Scientist: What stands out at this site is a loop lysine on the target, which the binder meets with both an aspartate and a tyrosine. The target is listed as DNA topoisomerase IV, perhaps only one domain of it, and the binder is a nanobody. Here are the two starting sequences.

Target: MKKIVLLIPILLLFTACYSPQRDCVQFKTGSFQFESYLNGELVTSTFVRNDSIEIDRFQGKTDTSSVRWINDCEYIVKNLNPKNMAEEKPLHIKILTTDRNSYTFEYGLVGQTKKQKGSVTKID

Starting nanobody: QVQLVETGGGLVQTGGSLRLSCKASGRTSDIDYMGWFRQAPGKERDFVAKIDLDNDSKTYADSVKGRFTISRDNASNMVYLLMNNLKPEDTAVYYCAATELFISPTKVRPAKTYWGQGTQVTVSS

A model of the two together, with the target as the first chain:
């Protein structure tokens, strides 16, 4: 009985180390929708990602960027045709949680400590 | 609602040095970059230098690399331009600028740029 009680704490430690897995790989490619607020209004962008390219469409404008995955859940976005120094800055995206057709993430400029959070829906 | 005030301009001889200062006031927490532009008589406003206020990364125009140094004091909201080895071609009105960025998960854009009133730098031969 005392040996069985000791084994129960060890088993609980293994279950406490188990975290819900993110299934980030399913989001490496596809079509996505991001919604945010701009000046109090809900705005929407859509983007398509494949192995190495992301194409964003927002308010009638298109941007094409490279995508480089650091690991299964983090990637870098860099504009392929920047028109100014701001557009040259790479973005770091980290997927935080995943669901069947959506993920939450944080993002910001590479090299900055300031981060924002959002969610994306896969629409295909 | 950001105000920028430049100081430190003046007359200096060729080969001399000058330090410009820019004080930012108002709602400065959203500013991503501060920097300097210059405009000589009859010419377009040209980029000189900028500093990233989050990580201190610095960018210079080719014409000033090795001669000019941008720096900042975060505690006082001050940005400086140290100008060494000045040439007559450096004569211009120097403007401090502050830029807010639009940052989304797919793109980065300039959103707003604030300008100071300018300070004259004159380099005599």
């Amino acid at each position: 009985m005392k040996k069985i009680v000791l084994l129960i704490p060890i088993l609980l430690l293994f279950t406490a180390c188990y975290s819900p897995q993110r299934d980030c790989v399913q989001f490496k490619t596809g079509s996505f929708q991001f919604e945010s607020y701009l000046n109090g209004e809900l705005v929407t962008s859509t983007f398509v990602r494949n192995d190495s390219i992301e194409i964003d469409r927002f308010q009638g404008k298109t941007d094409t960027s490279s995508v480089r995955w650091i690991n299964d859940c983090e990637y870098i976005v860099k504009n392929l045709n920047p028109k100014n120094m701001a557009e040259e800055k790479p973005l770091h995206i980290k997927i935080l949680t995943t669901d069947r057709n959506s993920y939450t993430f944080e993002y910001g400029l590479v090299g900055q400590t300031k981060k924002q959070k959002g969610s994306v829906t896969k629409i295909d | 609602q950001v105000q920028l005030v430049e100081t430190g301009g003046g007359l200096v001889q060729t080969g001399g040095s000058l330090r410009l200062s820019c004080k930012a006031s108002g709602r400065t927490s959203d500013i991503d970059y501060m920097g300097w532009f210059r405009q000589a008589p009859g010419k377009e406003r040209d980029f000189v230098a900028k500093i990233d206020l989050d990580n201190d990364s610095k960018t210079y125009a080719d014409s000033v690399k090795g001669r000019f140094t941008i720096s900042r004091d975060n505690a006082s909201n001050m940005v400086y331009l140290l100008m060494n080895n000045l040439k007559p071609e450096d004569t211009a009105v120097y403007y401090c600028a502050a830029t807010e960025l639009f940052i989304s998960p797919t793109k980065v854009r300039p959103a707003k740029t604030y300008w100071g009133q300018g300070t004259q730098v004159t380099v005599s031969s």

Colleague: That lysine is K89. In the starting design, the binder's D52 forms a salt bridge with it and the binder's Y33 H-bonds to it. Elsewhere, the CDR3 loop lies over target strands that mix aromatic residues such as F34, F105 and Y107 with acids such as D56 and D63. Binder numbers simply count along the chain. Keep in mind that every structure and every outcome here is a computed estimate, and only experiments could confirm any of it.

Scientist: Take the first design: D52S and N55Y in CDR2, with P105K in CDR3. How does it compare with the starting parent?

Colleague: The modelled interface deteriorates sharply, so the parent stays. In the parent, D52 pairs with the target's K89 and H-bonds to Q112, N55 only grazes G111 and Q112, and P105 rests on F34, F105 and Y107. The variant gets no reliable pose, so its new contacts can't be read. A likely factor is that P105K puts a charge among aromatic rings, but the three mutations can't be separated.

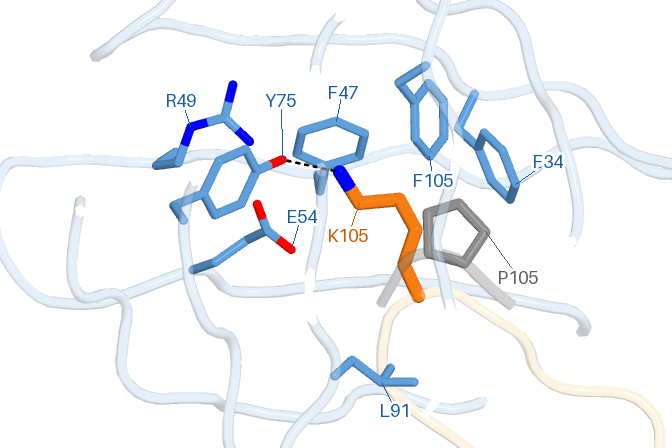
Close-up of P105K, with the old side chain in gray, the new one in orange and target residues including F34, L91 and F105 in blue. In every panel, a dashed line is a polar contact in that particular model; the discussion ignores those that don't recur across predictions.

Scientist: Next is a single mutation in CDR3, T106L. What does it do?

Colleague: It makes the modelled interface much worse, and the parent is kept. T106 sits against the target's F47 and D56 and H-bonds to D56. Leucine can't form an H-bond through its side chain, which probably matters beside an acid. Again the model settles on no trustworthy pose, so that is only an inference.

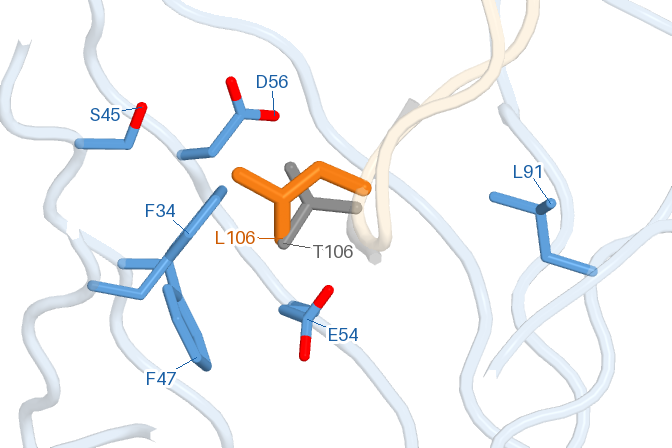
Close-up of T106L, with the target's F47, D56 and neighbouring residues.

Scientist: Now F102Y with A111K, both in CDR3. Neither original residue has a steady target contact. What happens?

Colleague: The modelled interface improves, and this design becomes the parent. Y102 now H-bonds to the target's S36 and rests against L38 and F58, while K111 lies along L38. Tyrosine probably suits the spot because it pairs an aromatic ring with a polar hydroxyl. The two mutations came together, so the gain is shared. There is a small cost elsewhere, as Y33 loses its H-bond to K89.

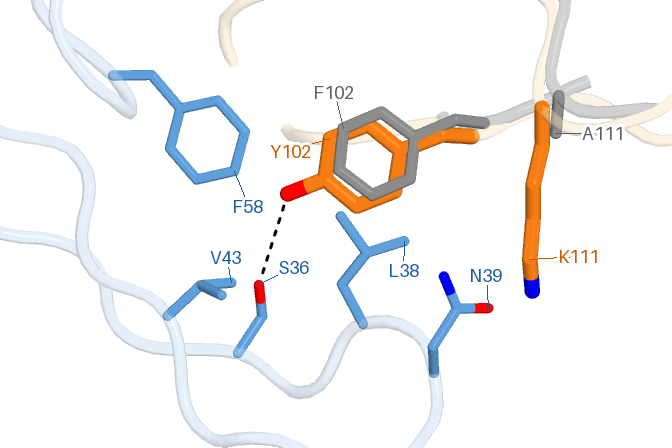
Close-up of F102Y and A111K, with the target's S36, L38, N39, V43 and F58.

Scientist: On that new parent, V108T in CDR3 trades a greasy side chain for a more polar one. Does it matter?

Colleague: Hardly. The modelled interface stays about level, and the parent is unchanged. V108 touches the target's A86, L91 and L109; T108 keeps A86 and L109 but loses L91. Valine and threonine are close in size, which may be why so little shifts.

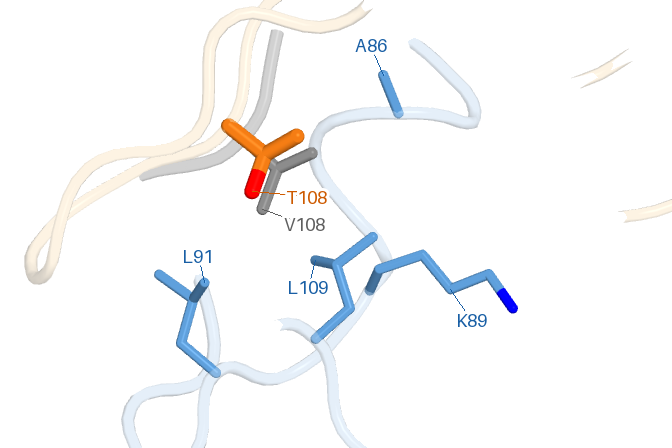
Close-up of V108T, with the target's A86, K89, L91 and L109.

Scientist: And S104A, also in CDR3?

Colleague: No real change in the modelled interface here either, so the parent remains. Both serine and alanine only brush the target's F34, L91 and Y107. The serine's hydroxyl makes no listed H-bond, so losing it presumably costs little.

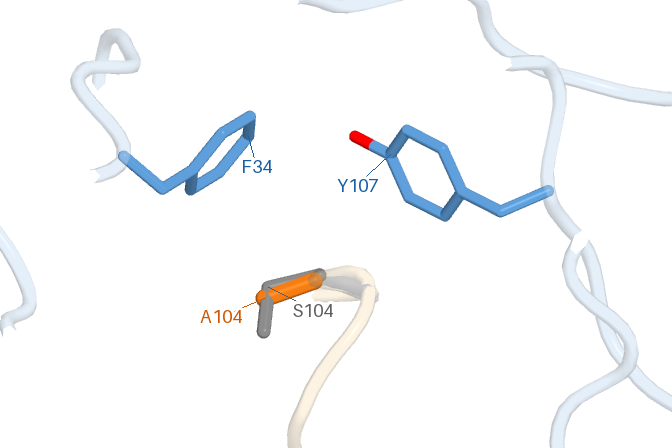
Close-up of S104A, with the target's F34 and Y107.

Scientist: The same position gets an acid in the next design, S104E, alongside D52H in CDR2. How does that pair fare?

Colleague: Badly: the modelled interface deteriorates by a wide margin, and the parent holds. D52 had been H-bonding to the target's Q112, and S104 had little contact to lose. With no dependable pose, the new contacts are unknown. One plausible problem is that E104 brings negative charge towards a surface that already carries D56, though D52H may be equally to blame.

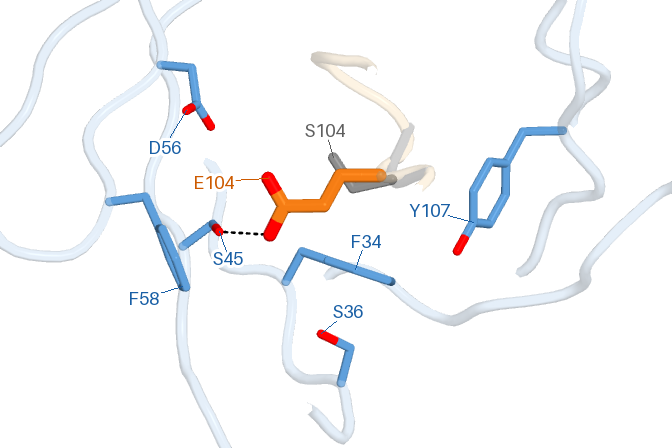
Close-up of S104E, with target residues including S45, D56 and F58.

Scientist: What about a large aromatic there? This design has S104W, plus D54N and N55T in CDR2.

Colleague: The modelled interface deteriorates, though less drastically, and the parent stays. W104 does gain contacts, resting on the target's F34, S36, V43 and S45 and H-bonding to S45. Meanwhile N54 loses D54's H-bonds to T113 and to the backbone of T113 and K114, and T55 loses N55's H-bond to the backbone of G111. Those lost H-bonds may outweigh the tryptophan's gains, but the design can't prove it.

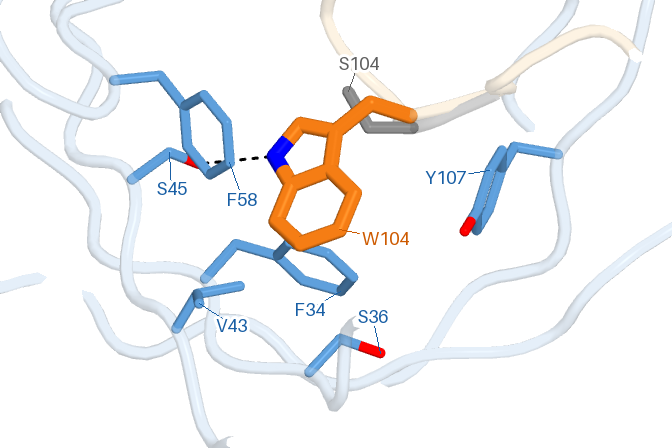
Close-up of S104W, with target residues including F34, V43 and S45.

Scientist: Then D54L in CDR2, with P105A and R109W in CDR3?

Colleague: A steep decline in the modelled interface, so the parent is retained. D54 holds the 113–114 stretch of the target by H-bonds, P105 covers F34, F105 and Y107, and R109 forms salt bridges with D63 and E87. Leucine and tryptophan carry no charge, so both polar anchors are probably weakened. The pose is too uncertain to show which loss counts most.

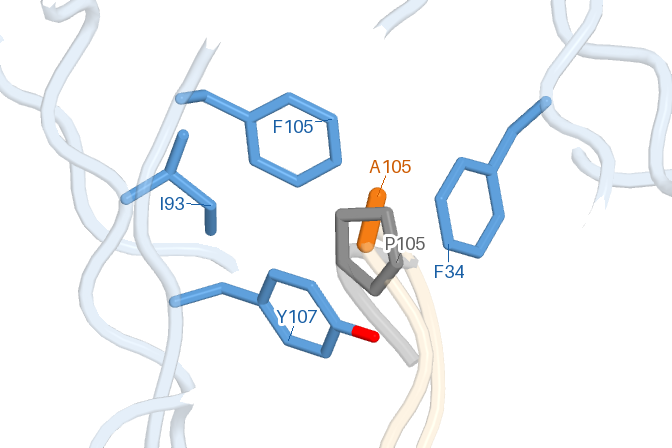
Close-up of P105A, with the target's F34, I93, F105 and Y107.

Scientist: T106L comes up again, now on the parent with Y102 and K111. Does the new background rescue it?

Colleague: No, the modelled interface still deteriorates, if less severely than before, and the parent stands. This time the pose is readable. L106 keeps touching the target's F47 and D56, but the H-bond to D56 is gone. That fits the idea that a polar side chain is needed here. K107 also shifts, gaining a salt bridge with D63 while losing contacts with S45 and F58.

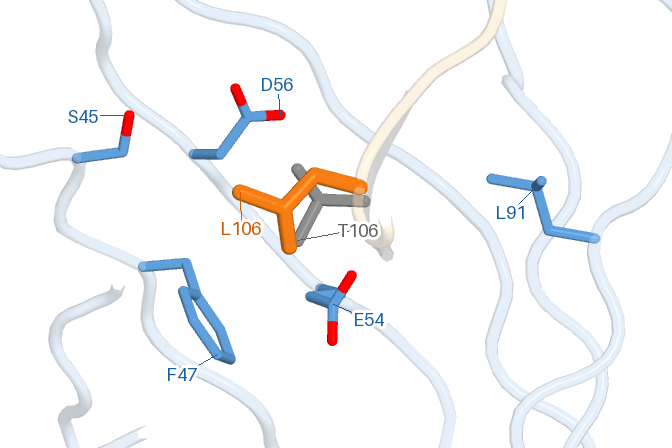
Close-up of T106L on the later parent, with target residues including F47 and D56.

Scientist: Next, Y102G with R109K, both in CDR3. One removes a side chain, the other keeps its charge.

Colleague: The modelled interface collapses to far below the parent, which is kept. Y102 had been H-bonding to the target's S36 and resting on L38 and F58, and glycine has no side chain to do either. That is a reasonable suspect. R109K keeps the positive charge facing D63 and E87, but without a firm pose its share can't be judged.

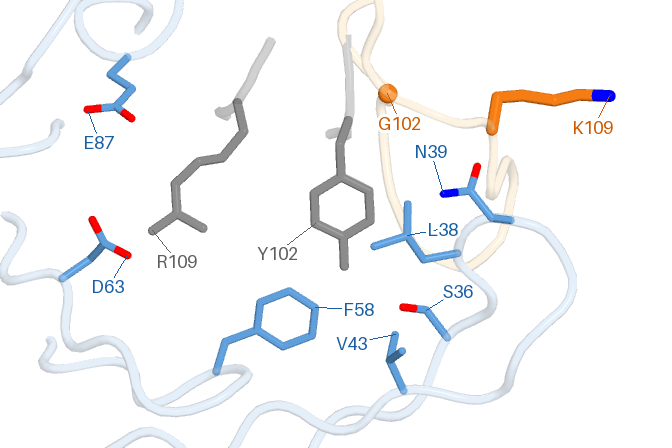
Close-up of R109K and Y102G laid onto the earlier design's pose, with target residues including S36, F58, D63 and E87.

Scientist: Position 104 returns with a long, positive side chain, S104R on its own. What now?

Colleague: The modelled interface improves, and R104 joins the parent. Where serine only brushed the target, arginine forms a salt bridge with D56 and lies against F58. Opposite charges are the likely reason. K107 gives up its own salt bridge with D56 and pairs with D63 instead, so the acids are shared out differently.

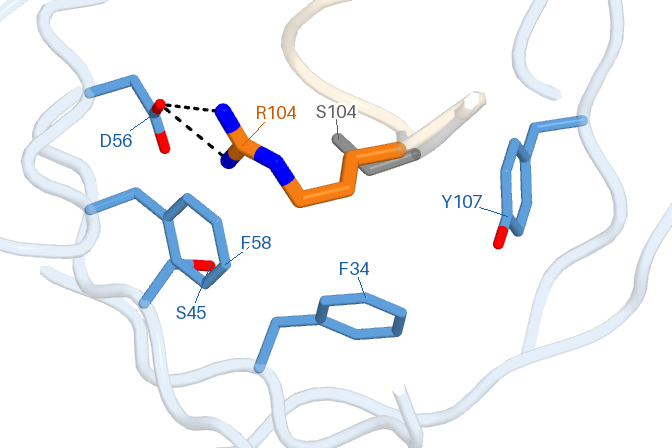
Close-up of S104R, with the target's F34, S45, D56, F58 and Y107.

Scientist: With R104 in place, consider Y33R in CDR1, D52E in CDR2 and P105A in CDR3.

Colleague: That design falls far behind, with the modelled interface much deteriorated, and the parent persists. Y33 was only grazing the target's K89, L109 and Q112, while D52 was H-bonding to Q112. Y33R places a positive charge near K89, where repulsion is plausible. No confident contacts emerge, and P105A could contribute too.

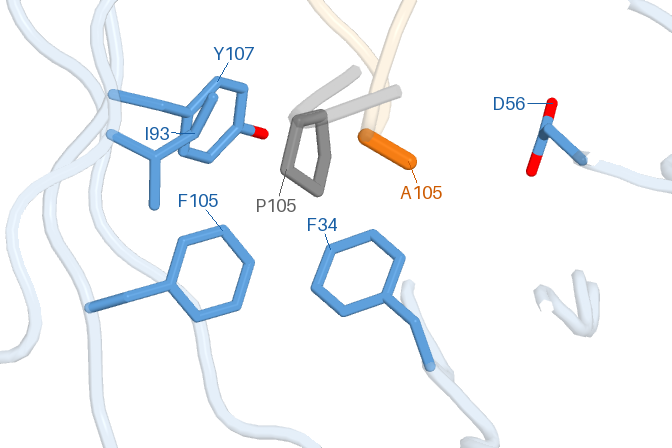
Close-up of P105A, with target residues including F34, F105 and Y107.

Scientist: Then K50R in CDR2, with R104T and V108D in CDR3?

Colleague: Again the modelled interface deteriorates heavily, leaving the parent as it is. R50 gains an H-bond to the backbone of the target's M85, and D108 still touches L109. T104, however, meets only F34, so the salt bridge with D56 disappears. Losing that charge pair probably hurts, but P110 also loses N84 and A86, and the mutations can't be untangled.

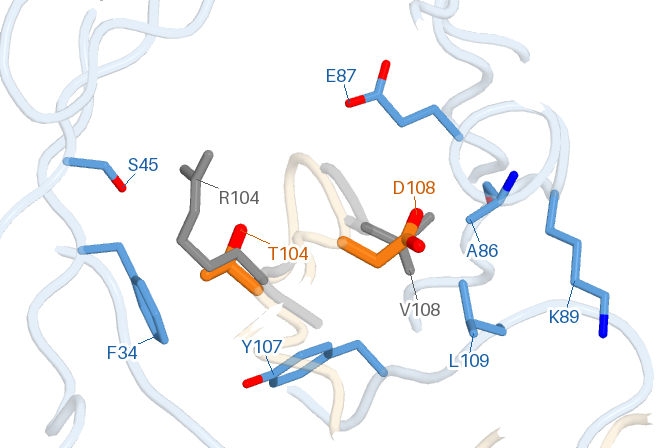
Close-up of V108D and R104T, with target residues including F34, A86 and L109.

Scientist: Now D54F and N55H in CDR2, with K111H in CDR3.

Colleague: Much worse once more in the modelled interface, and the parent carries on. F54 still touches the target's Q112 and adds K114, but D54's H-bonds to T113 vanish, as does N55's to the backbone of G111. H111 keeps the H-bond to N39 that K111 had. The polar losses in CDR2 look like the likelier cause.

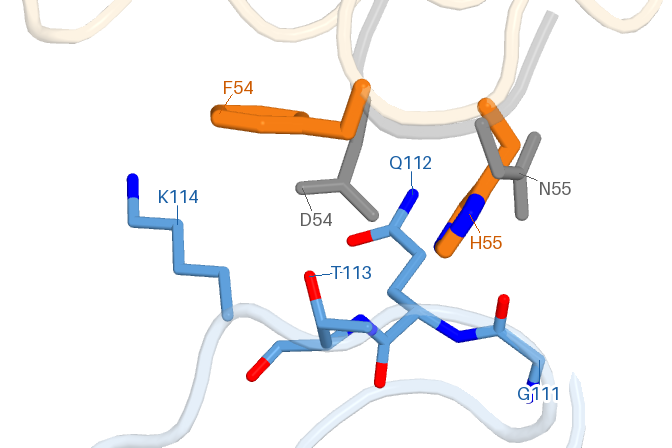
Close-up of D54F and N55H, with the target's G111, Q112, T113 and K114.

Scientist: Tyrosine at that CDR2 position could at least H-bond. What does D54Y do, paired with R104M?

Colleague: The modelled interface still deteriorates greatly, so the parent is untouched. Y54 does H-bond to the target's T113 side chain, but not to its backbone as D54 did. M104 stays against F58 and loses the salt bridge with D56, since methionine is uncharged. Either change could be responsible.

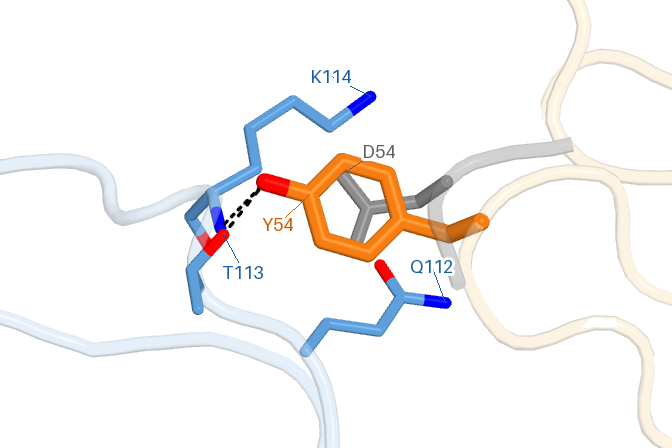
Close-up of D54Y, with the target's Q112, T113 and K114.

Scientist: Back to K89: Y33D in CDR1 and D52E in CDR2, with T99I in CDR3.

Colleague: The modelled interface improves, and all three mutations enter the parent. D33 and E52 each form a salt bridge with the target's K89, and E52 keeps the H-bond to Q112. Two acids around a lysine make sense by charge. I99 has no steady target contact, as T99 had none, so the contacts don't show what it adds.

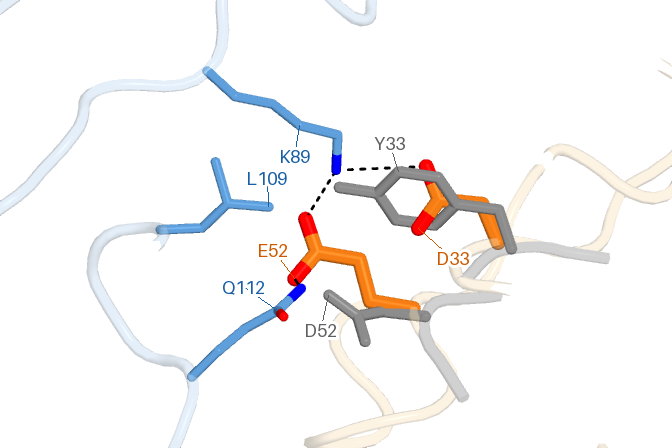
Close-up of D52E and Y33D, with the target's K89, L109 and Q112.

Scientist: So which design ends up on top?

Colleague: This one, carrying Y33D, D52E, T99I, F102Y, S104R and A111K. Against the starting design, its modelled interface is greatly improved.

Final nanobody: QVQLVETGGGLVQTGGSLRLSCKASGRTSDIDDMGWFRQAPGKERDFVAKIELDNDSKTYADSVKGRFTISRDNASNMVYLLMNNLKPEDTAVYYCAAIELYIRPTKVRPKKTYWGQGTQVTVSS

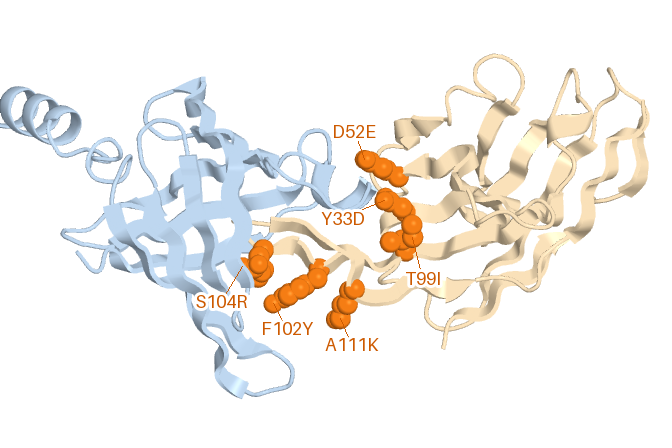
The whole final complex, with the target in pale blue, the binder in pale orange and the side chains that differ from the start as orange spheres.

Scientist: What does this target want from a binder, then?

Colleague: The predictions favor matching its charges. Around K89 they favor acids at 33 and 52, though those arrived together and D52E also appears in a failed mix. Near D56 they favor arginine at 104, the clearest lesson, because S104R was tested alone and alanine changed nothing. T106 should keep its H-bond to D56, since leucine alone failed on two parents. K107 pairs with D63 and E87 in the final model but was never varied.

CDR2 needs D54 and N55 for H-bonds along the 111–114 loop. Every replacement there lost ground, though always in company. P105 belongs on the F34, F105 and Y107 patch, with the same caveat. Position 102 seems to want an aromatic, preferably tyrosine, while 108 tolerates valine or threonine.

What to avoid is positive charge near K89, negative charge near D56, and giving up CDR2's H-bonds for greasy bulk.